Engineer: The target is a SUKH-3 domain-containing protein from Actinomycetes, possibly just one domain of it, and the binder is a nanobody, numbered sequentially along its chain.

Target: MDLDVSSESRAALAAQGWTKDRSVDVSALIGRLEAVGFRVDDWMRGVLGSLVGIRVSPVNEDGVNFQNGDPFVVDPLAIGVRHFSEARELQDRFKVTFCPLGWWLCRSHVYFSTEGPVVASLPGVIWHVGSTLSEAIDMMLLGNRPLVRLLSEDGMESRDF

Starting nanobody: EVQLVESGGGLVQPGGSLRLSCVGSGRTIRDAIMGWYRQAPGQEPEFLARIFTSGKTYYADSVKGRFTISRDLAKSTVYLQMDYLKPEDTAVYYCNAIYRGRGSSAWGQGTQVTVSS

Structure prediction before any mutation:
């Protein structure tokens, strides 16, 4: 699967063994996600097959827009199996179908959607990571823009993504 | 620029209690969402507790009822009171700060807690 990421992000992924032709068998993984309630379409399957098992540290931990030393880790089962209720709430808020991707900043749970946003979720905190998967990957690896944070002590702030 | 320093770890018997402290500098913790995590060797960090800027709290199910997060804004300090400690609570404990807006997260260097008879 070719990702429309920056050359810097592509190089960082490649350093961890990623190539555009990478295709891990994710059938068992998807079966487990679907058993707990996730719906995984063909594009999401392609994304997971391309990225599962990748662990990438940020290119610059002292980025101009924010400081981030937390890796992006693609491990959908680590979050998805135990957190479907979180995903359901996010799907209701954003009106999209989410698939778990892994974790990132502060051990946040990263969810992606086919033609919608990528979000990172913690108890009481939601970040808009990107409007597309490629934009979100660039954000997580490069810190190339300010991170929009939602403070949800009593609920999610109504901010545009 | 933000620095977090944990302290108060140590060796404690099962059933015992400890209070961890996390002192922040560089930016006021009043503006931060503060949290506690732990990490056993070879594992990824596990979320434990969070205190929001409003003072509201949230706990992981694994520690709810045993752990209490609190803060003292005048001392720029966040606490984790840990009661009824079990051997499975053995880990390095980290505090974390999430700043609103263009800020970022910050992690402390951790404090070791060992629960053993």
């Amino acid at each position: 699967m070719d990702l429309d990421v920056s050359s810097e992000s592509r190089a960082a992924l490649a350093a961890q063994g990623w190539t555009k032709d990478r295709s891990v068998d994710v059938s068992a993984l998807i079966g487990r996600l679907e058993a707990v309630g996730f719906r995984v379409d063909d594009w999401m399957r392609g994304v997971l097959g391309s990225l599962v098992g990748i662990r990438v540290s940020p290119v610059n931990e002292d980025g101009v827009n924010f400081q981030n030393g937390d890796p992006f880790v693609v491990d959908p089962l680590a979050i998805g199996v135990r957190h479907f209720s979180e995903a359901r709430e996010l799907q209701d808020r954003f009106k999209v179908t989410f698939c778990p991707l892994g974790w990132w900043l502060c051990r946040s749970h990263v969810y992606f959607s086919t033609e919608g946003p990528v979000v990172a979720s913690l108890p009481g905190v939601i970040w808009h990571v990107g409007s597309t998967l490629s934009e979100a990957i660039d954000m997580m690896l490069l810190g190339n823009r300010p991170l929009v944070r939602l403070l949800s002590e009593d609920g999610m702030e109504s901010r545009d993504f | 620029e933000v620095q977090l320093v944990e302290s108060g770890g140590g060796l404690v018997q099962p059933g015992g209690s400890l209070r961890l402290s996390c002192v922040g500098s560089g930016r006021t913790i009043r503006d931060a969402i503060m949290g506690w995590y732990r990490q056993a060797p070879g594992q990824e960090p596990e979320f434990l507790a969070r205190i929001f800027t409003s003072g509201k709290t949230y706990y992981a199910d694994s520690v709810k009822g045993r752990f209490t997060i609190s803060r003292d804004l005048a001392k720029s300090t966040v606490y984790l009171q840990m009661d009824y400690l079990k051997p499975e609570d053995t880990a390095v404990y980290y505090c974390n700060a999430i700043y609103r807006g263009r800020g970022s997260s910050a992690w402390g260097q951790g404090t070791q807690v060992t629960v053993s008879s």

Where is the site?

Analyst: It spans the target's loop from Asp62 to Asp70, the region around Leu105, Cys106, Leu122 and Trp127, and the stretch from Leu147 to Asp154. All structures and binding outcomes here are computed, not measured. The starting nanobody, our first parent, has no reliably predicted pose.

Engineer: Is it true that I33R, in CDR1, leaves binding unaffected?

Analyst: No, predicted binding drops. Neither design docks convincingly, so contacts cannot explain why.

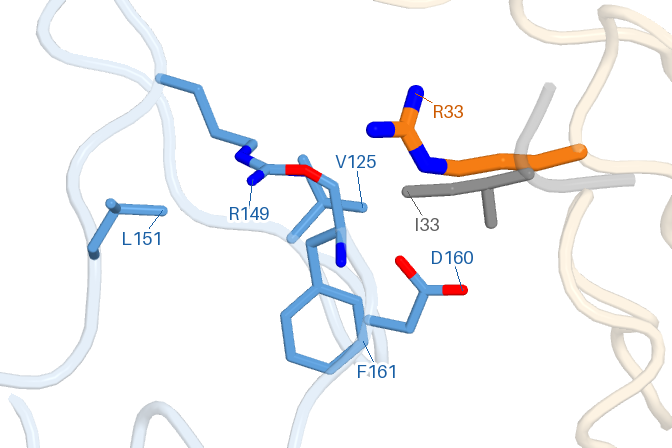
I33R near target Val125, Arg149 and Asp160, with the old side chain gray, the new one orange and target residues blue. The close-ups each come from a single predicted structure, whose polar contacts are dashed; only those that persist from model to model count as bonds in the text.

Engineer: Would K56L, in CDR2, be preferred over the parent?

Analyst: No, the parent is predicted to bind better. This trades a charge for a hydrophobic group, but again there is no trustworthy pose to interpret.

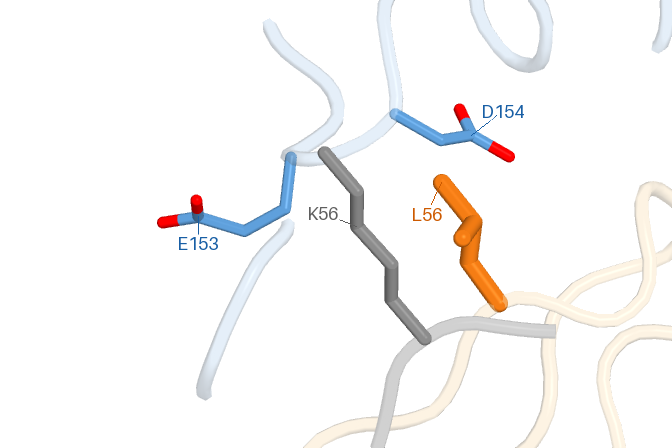
K56L with target Glu153 and Asp154.

Engineer: What's the verdict on G103A, in CDR3?

Analyst: Favorable: stronger predicted binding, and a credible pose appears. Ala103 forms backbone-to-backbone hydrogen bonds with target Asn65 and Gln67 and rests against target Phe66 and Leu147. Alanine is less flexible than glycine, so it may steady the loop while its methyl group meets that hydrophobic patch. This becomes the parent.

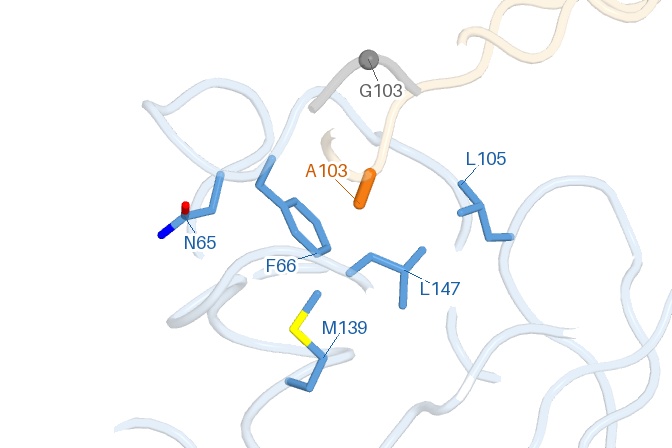
G103A with target Asn65, Phe66 and Leu147, the old binder laid onto the new pose.

Engineer: What's the effect of F52S in CDR2 with I98M and S105V in CDR3?

Analyst: Negative, strongly so in the prediction, and the pose becomes uncertain. In the parent, Phe52 lies against target Gly124, Glu153 and Asp154, and Ile98 against target Cys106 and Trp127. Ser105 pairs backbones with target Gln67 and hydrogen-bonds to target Asp70. Losing a ring, a branched shape or a hydroxyl could each matter.

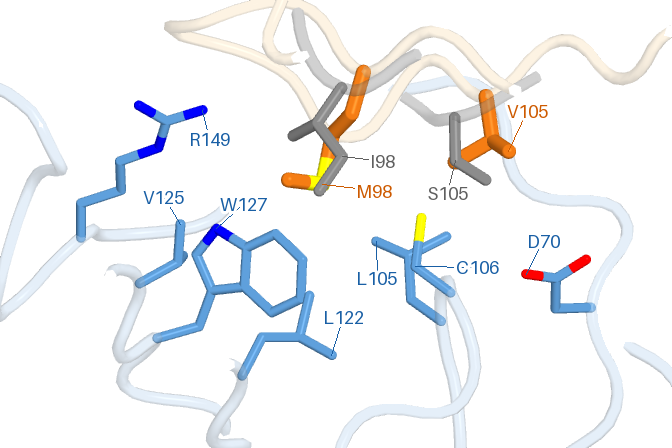
S105V and I98M with target Asp70, Leu105, Cys106 and Trp127.

Engineer: Does K56P with R100S and S105K bind more tightly or more loosely?

Analyst: More loosely, the model predicts, with no dependable pose. The changes remove the salt bridges from Lys56 to target Glu153 and from CDR3's Arg100 to target Asp154, along with Ser105's hydroxyl. I can't apportion the blame.

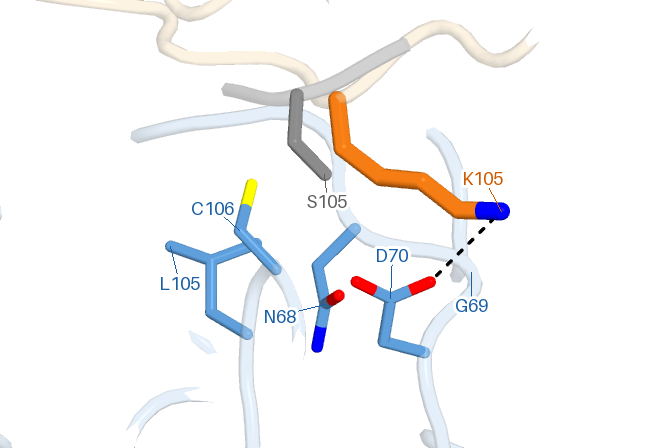
S105K with target Asp70, Leu105 and Cys106.

Engineer: Judge T53I, in CDR2: does binding drop?

Analyst: Yes, it is predicted to drop, and the pose is no longer reliable. Thr53 hydrogen-bonds to target Asp154. Isoleucine's side chain cannot, which probably leaves that carboxylate facing a nonpolar group.

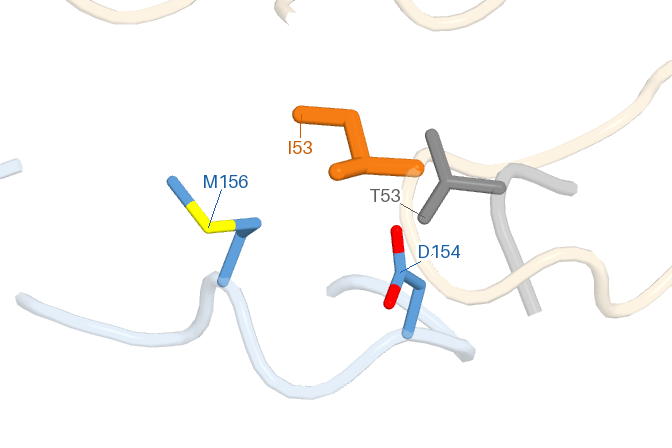
T53I with target Asp154 and Met156.

Engineer: Do R100Q, A103I and S105T together leave binding unaffected?

Analyst: No, predicted binding rises sharply. Gln100 gives up the salt bridge to target Asp154, but still touches target Arg149 without putting a like charge beside it. Ile103 brings more hydrophobic surface to target Phe66 and Leu147 and keeps the backbone pairing with Gln67, though not Asn65. Thr105 loses the bond to target Asp70, keeps the Gln67 pairing and touches Cys106 as well as Leu105.

Elsewhere, binder Tyr37 gains contact with target Arg107, and binder Tyr58 with target Gly124 and Glu153. No single change can take the credit, and all three carry into the new parent.

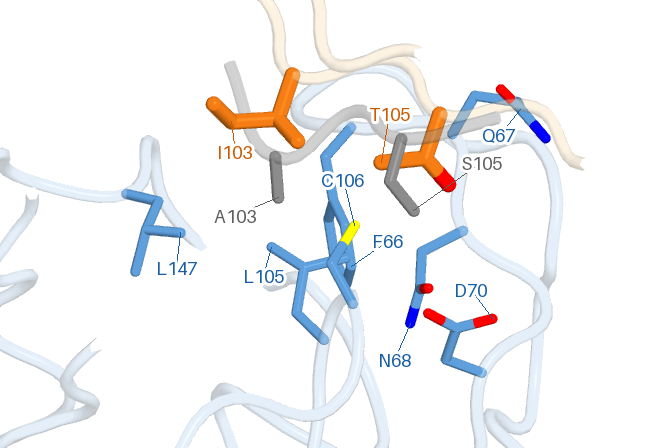
A103I and S105T with target Phe66, Gln67, Leu105, Cys106 and Leu147.

Engineer: Would R50Y in CDR2, with I103P and S104A in CDR3, be preferred?

Analyst: No, the parent is predicted to bind far better. Tyr50 touches target Leu122, as arginine does. Pro103 retains target Phe66 and the Gln67 pairing but loses Leu147, and Ala104 lacks serine's hydrogen bond to Gln67. The contacts just gained by Tyr37 and Tyr58 also go, suggesting a disturbance beyond CDR3.

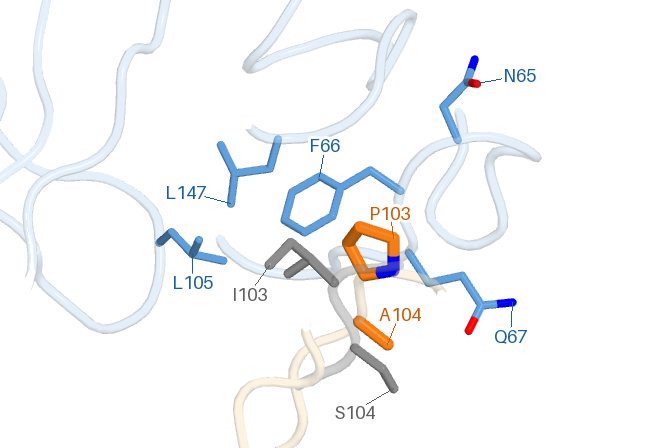
I103P and S104A with target Phe66, Gln67 and Leu147.

Engineer: What's the verdict on I98S?

Analyst: Unfavorable: much weaker predicted binding, and no convincing pose. Small, polar serine probably cannot cover target Cys106 and Trp127 as isoleucine does. Since this is the only change, it shows how much the model relies on that position.

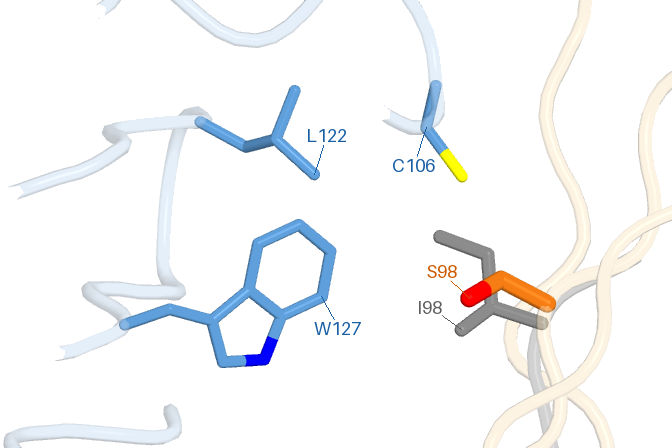
I98S with target Cys106, Leu122 and Trp127.

Engineer: What's the effect of Y58Q in CDR2, with I98Q and I103N?

Analyst: Very negative in the prediction, with the pose in doubt. Tyr58 lies across target Pro123 and Gly124 and hydrogen-bonds to Glu153, while both isoleucines cover hydrophobic patches. Polar amides plausibly suit those surfaces poorly, though their effects can't be separated here.

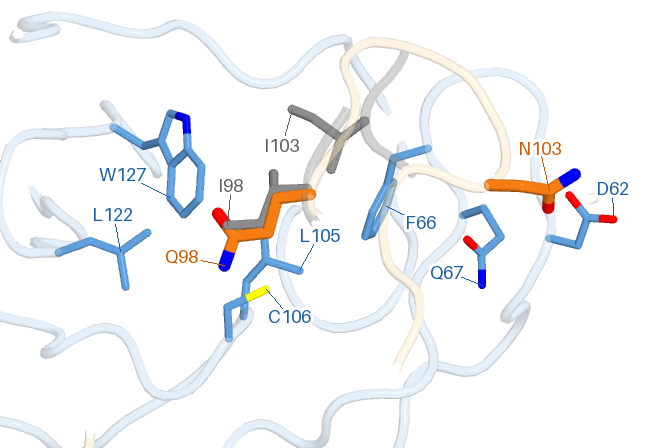
I103N and I98Q with target Phe66, Cys106 and Trp127, the variant laid onto the earlier design's pose.

Engineer: Does F52K bind more tightly or more loosely?

Analyst: More loosely, as modelled. Phe52 covers target Gly124, Val125 and Asp154, whereas lysine keeps only Gly124, hydrogen-bonding to its backbone. Hydrogen bonds also vanish from Thr53 to target Asp154 and Tyr58 to target Glu153, as does Thr105's backbone pairing with target Gln67. Despite the nearby acids, a broad ring seems more useful than a positive charge.

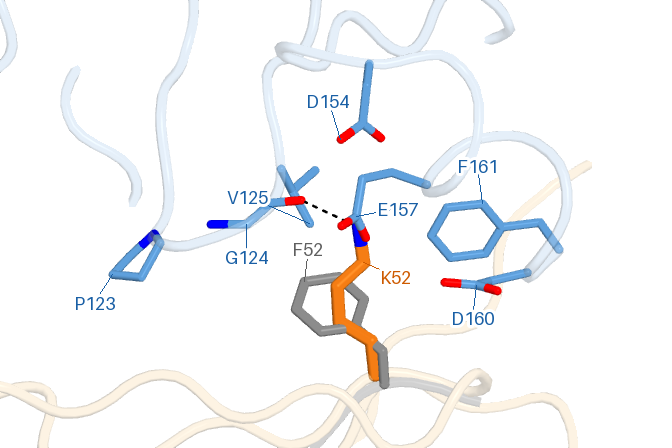
F52K with target Gly124, Val125 and Asp154.

Engineer: Judge I98W: does binding drop?

Analyst: Yes, the prediction has it dropping. Tryptophan keeps target Cys106 and Trp127 and adds Val125, so lost contacts don't explain it. Considering serine too, I infer that this spot needs a hydrophobic side chain of moderate size.

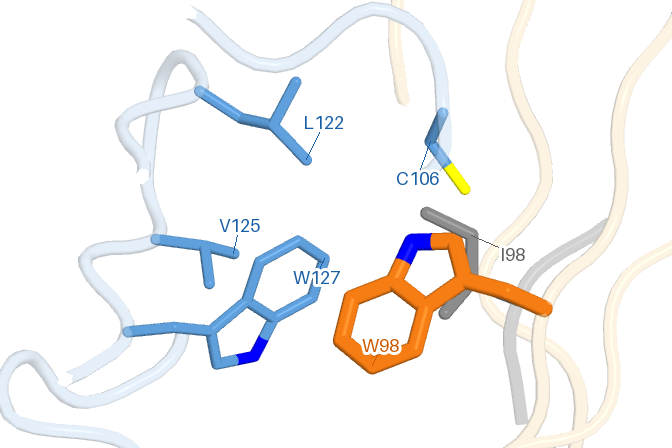
I98W with target Cys106, Val125 and Trp127.

Engineer: Is binding unaffected by Y58Q with N96M and T105Y in CDR3?

Analyst: No, it is expected to fall steeply. Gln58 retains only target Pro123, losing Gly124 and Glu153. Met96, like asparagine, just grazes target Cys106. Tyr105 gains a hydrogen bond to target Asp70 but loses those to Gln67. Binder Phe52 also leaves target Gly124 and Val125, and binder Tyr37 loses its bond to the backbone of target Cys106. Which change is responsible remains open.

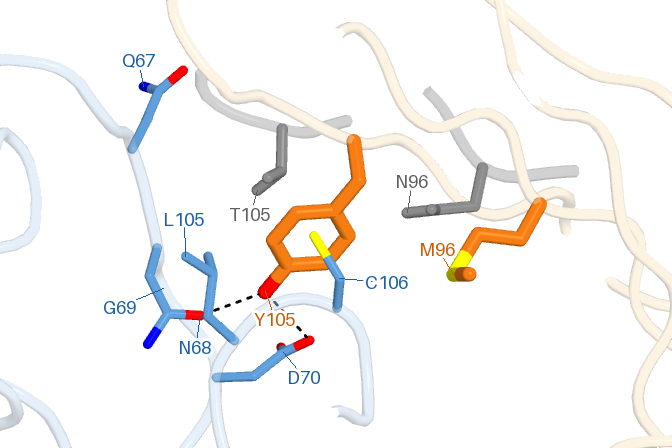
T105Y and N96M with target Gln67, Asp70, Leu105 and Cys106.

Engineer: Would R50I be preferred over the parent?

Analyst: Yes, it is predicted to bind far better and becomes the parent. Arg50 lies against target Leu122, while Ile50 only brushes target Pro123, so new contacts don't account for the gain. Removing a bulky, charged group from a hydrophobic spot may let its neighbors settle. The earlier tyrosine is bulky too, but came with other changes.

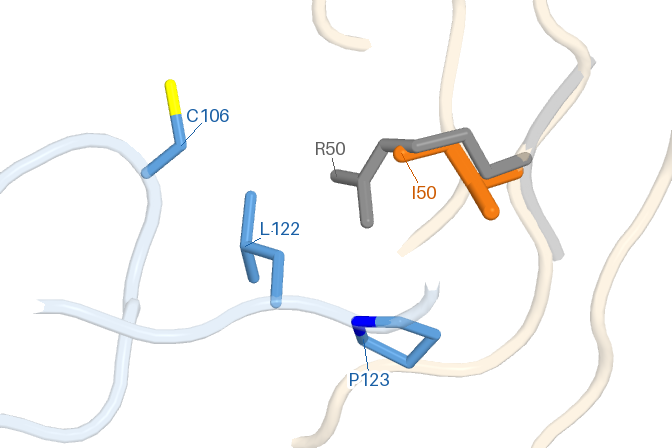
R50I with target Cys106, Leu122 and Pro123.

Engineer: What's the verdict on I103L?

Analyst: Indifferent: no real change in predicted binding, so the parent stays. Leucine keeps target Phe66, Leu105 and the Gln67 backbone pairing but loses Leu147. The patch apparently accepts either shape.

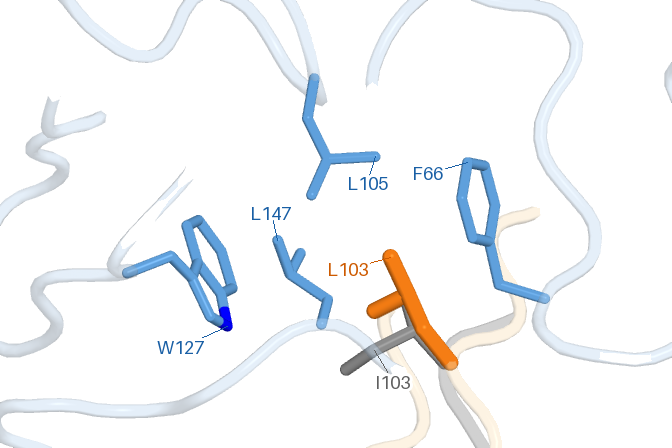
I103L with target Phe66, Leu105 and Leu147.

Engineer: Which design is best overall?

Analyst: The one carrying R50I, R100Q, G103I and S105T. It has a confidently modelled interface and far better predicted binding than the start.

Final nanobody: EVQLVESGGGLVQPGGSLRLSCVGSGRTIRDAIMGWYRQAPGQEPEFLAIIFTSGKTYYADSVKGRFTISRDLAKSTVYLQMDYLKPEDTAVYYCNAIYQGRISTAWGQGTQVTVSS

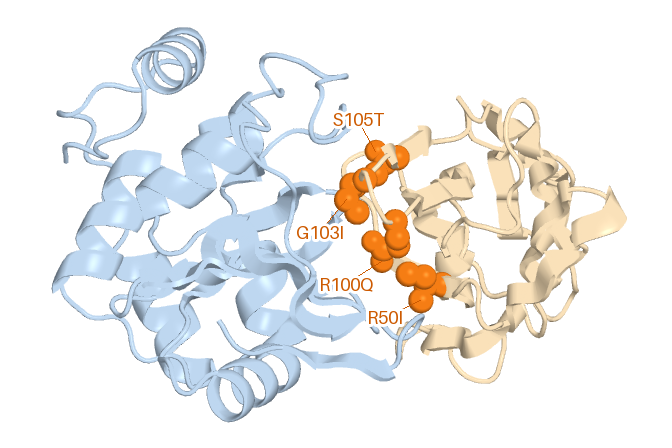
The final complex, with the target pale blue, the binder pale orange and side chains that differ from the start as orange spheres.

Engineer: So what does this target want from a binder?

Analyst: The predictions favor a CDR3 that pairs its backbone with target Gln67 through binder positions 103 and 105, with isoleucine or leucine at 103 against target Phe66, and isoleucine at 98 against target Cys106 and Trp127. Gln100, Ser104 and Thr105 belong to the favored design, though none is tested alone.

In CDR2, they favor compact, uncharged Ile50, aromatic Phe52 and Tyr58 around target Gly124, and Thr53's hydroxyl for target Asp154. Untested support comes from salt bridges joining binder Arg102 to target Asp62 and binder Glu46 to target Arg82, and from framework Tyr37 and Trp107 against target Cys106.

They disfavor a small polar or oversized residue at binder position 98, a positive charge at 50 or 52, and losing the hydroxyl at 53. An added contact is no guarantee of better predicted binding, especially when existing hydrogen bonds are lost.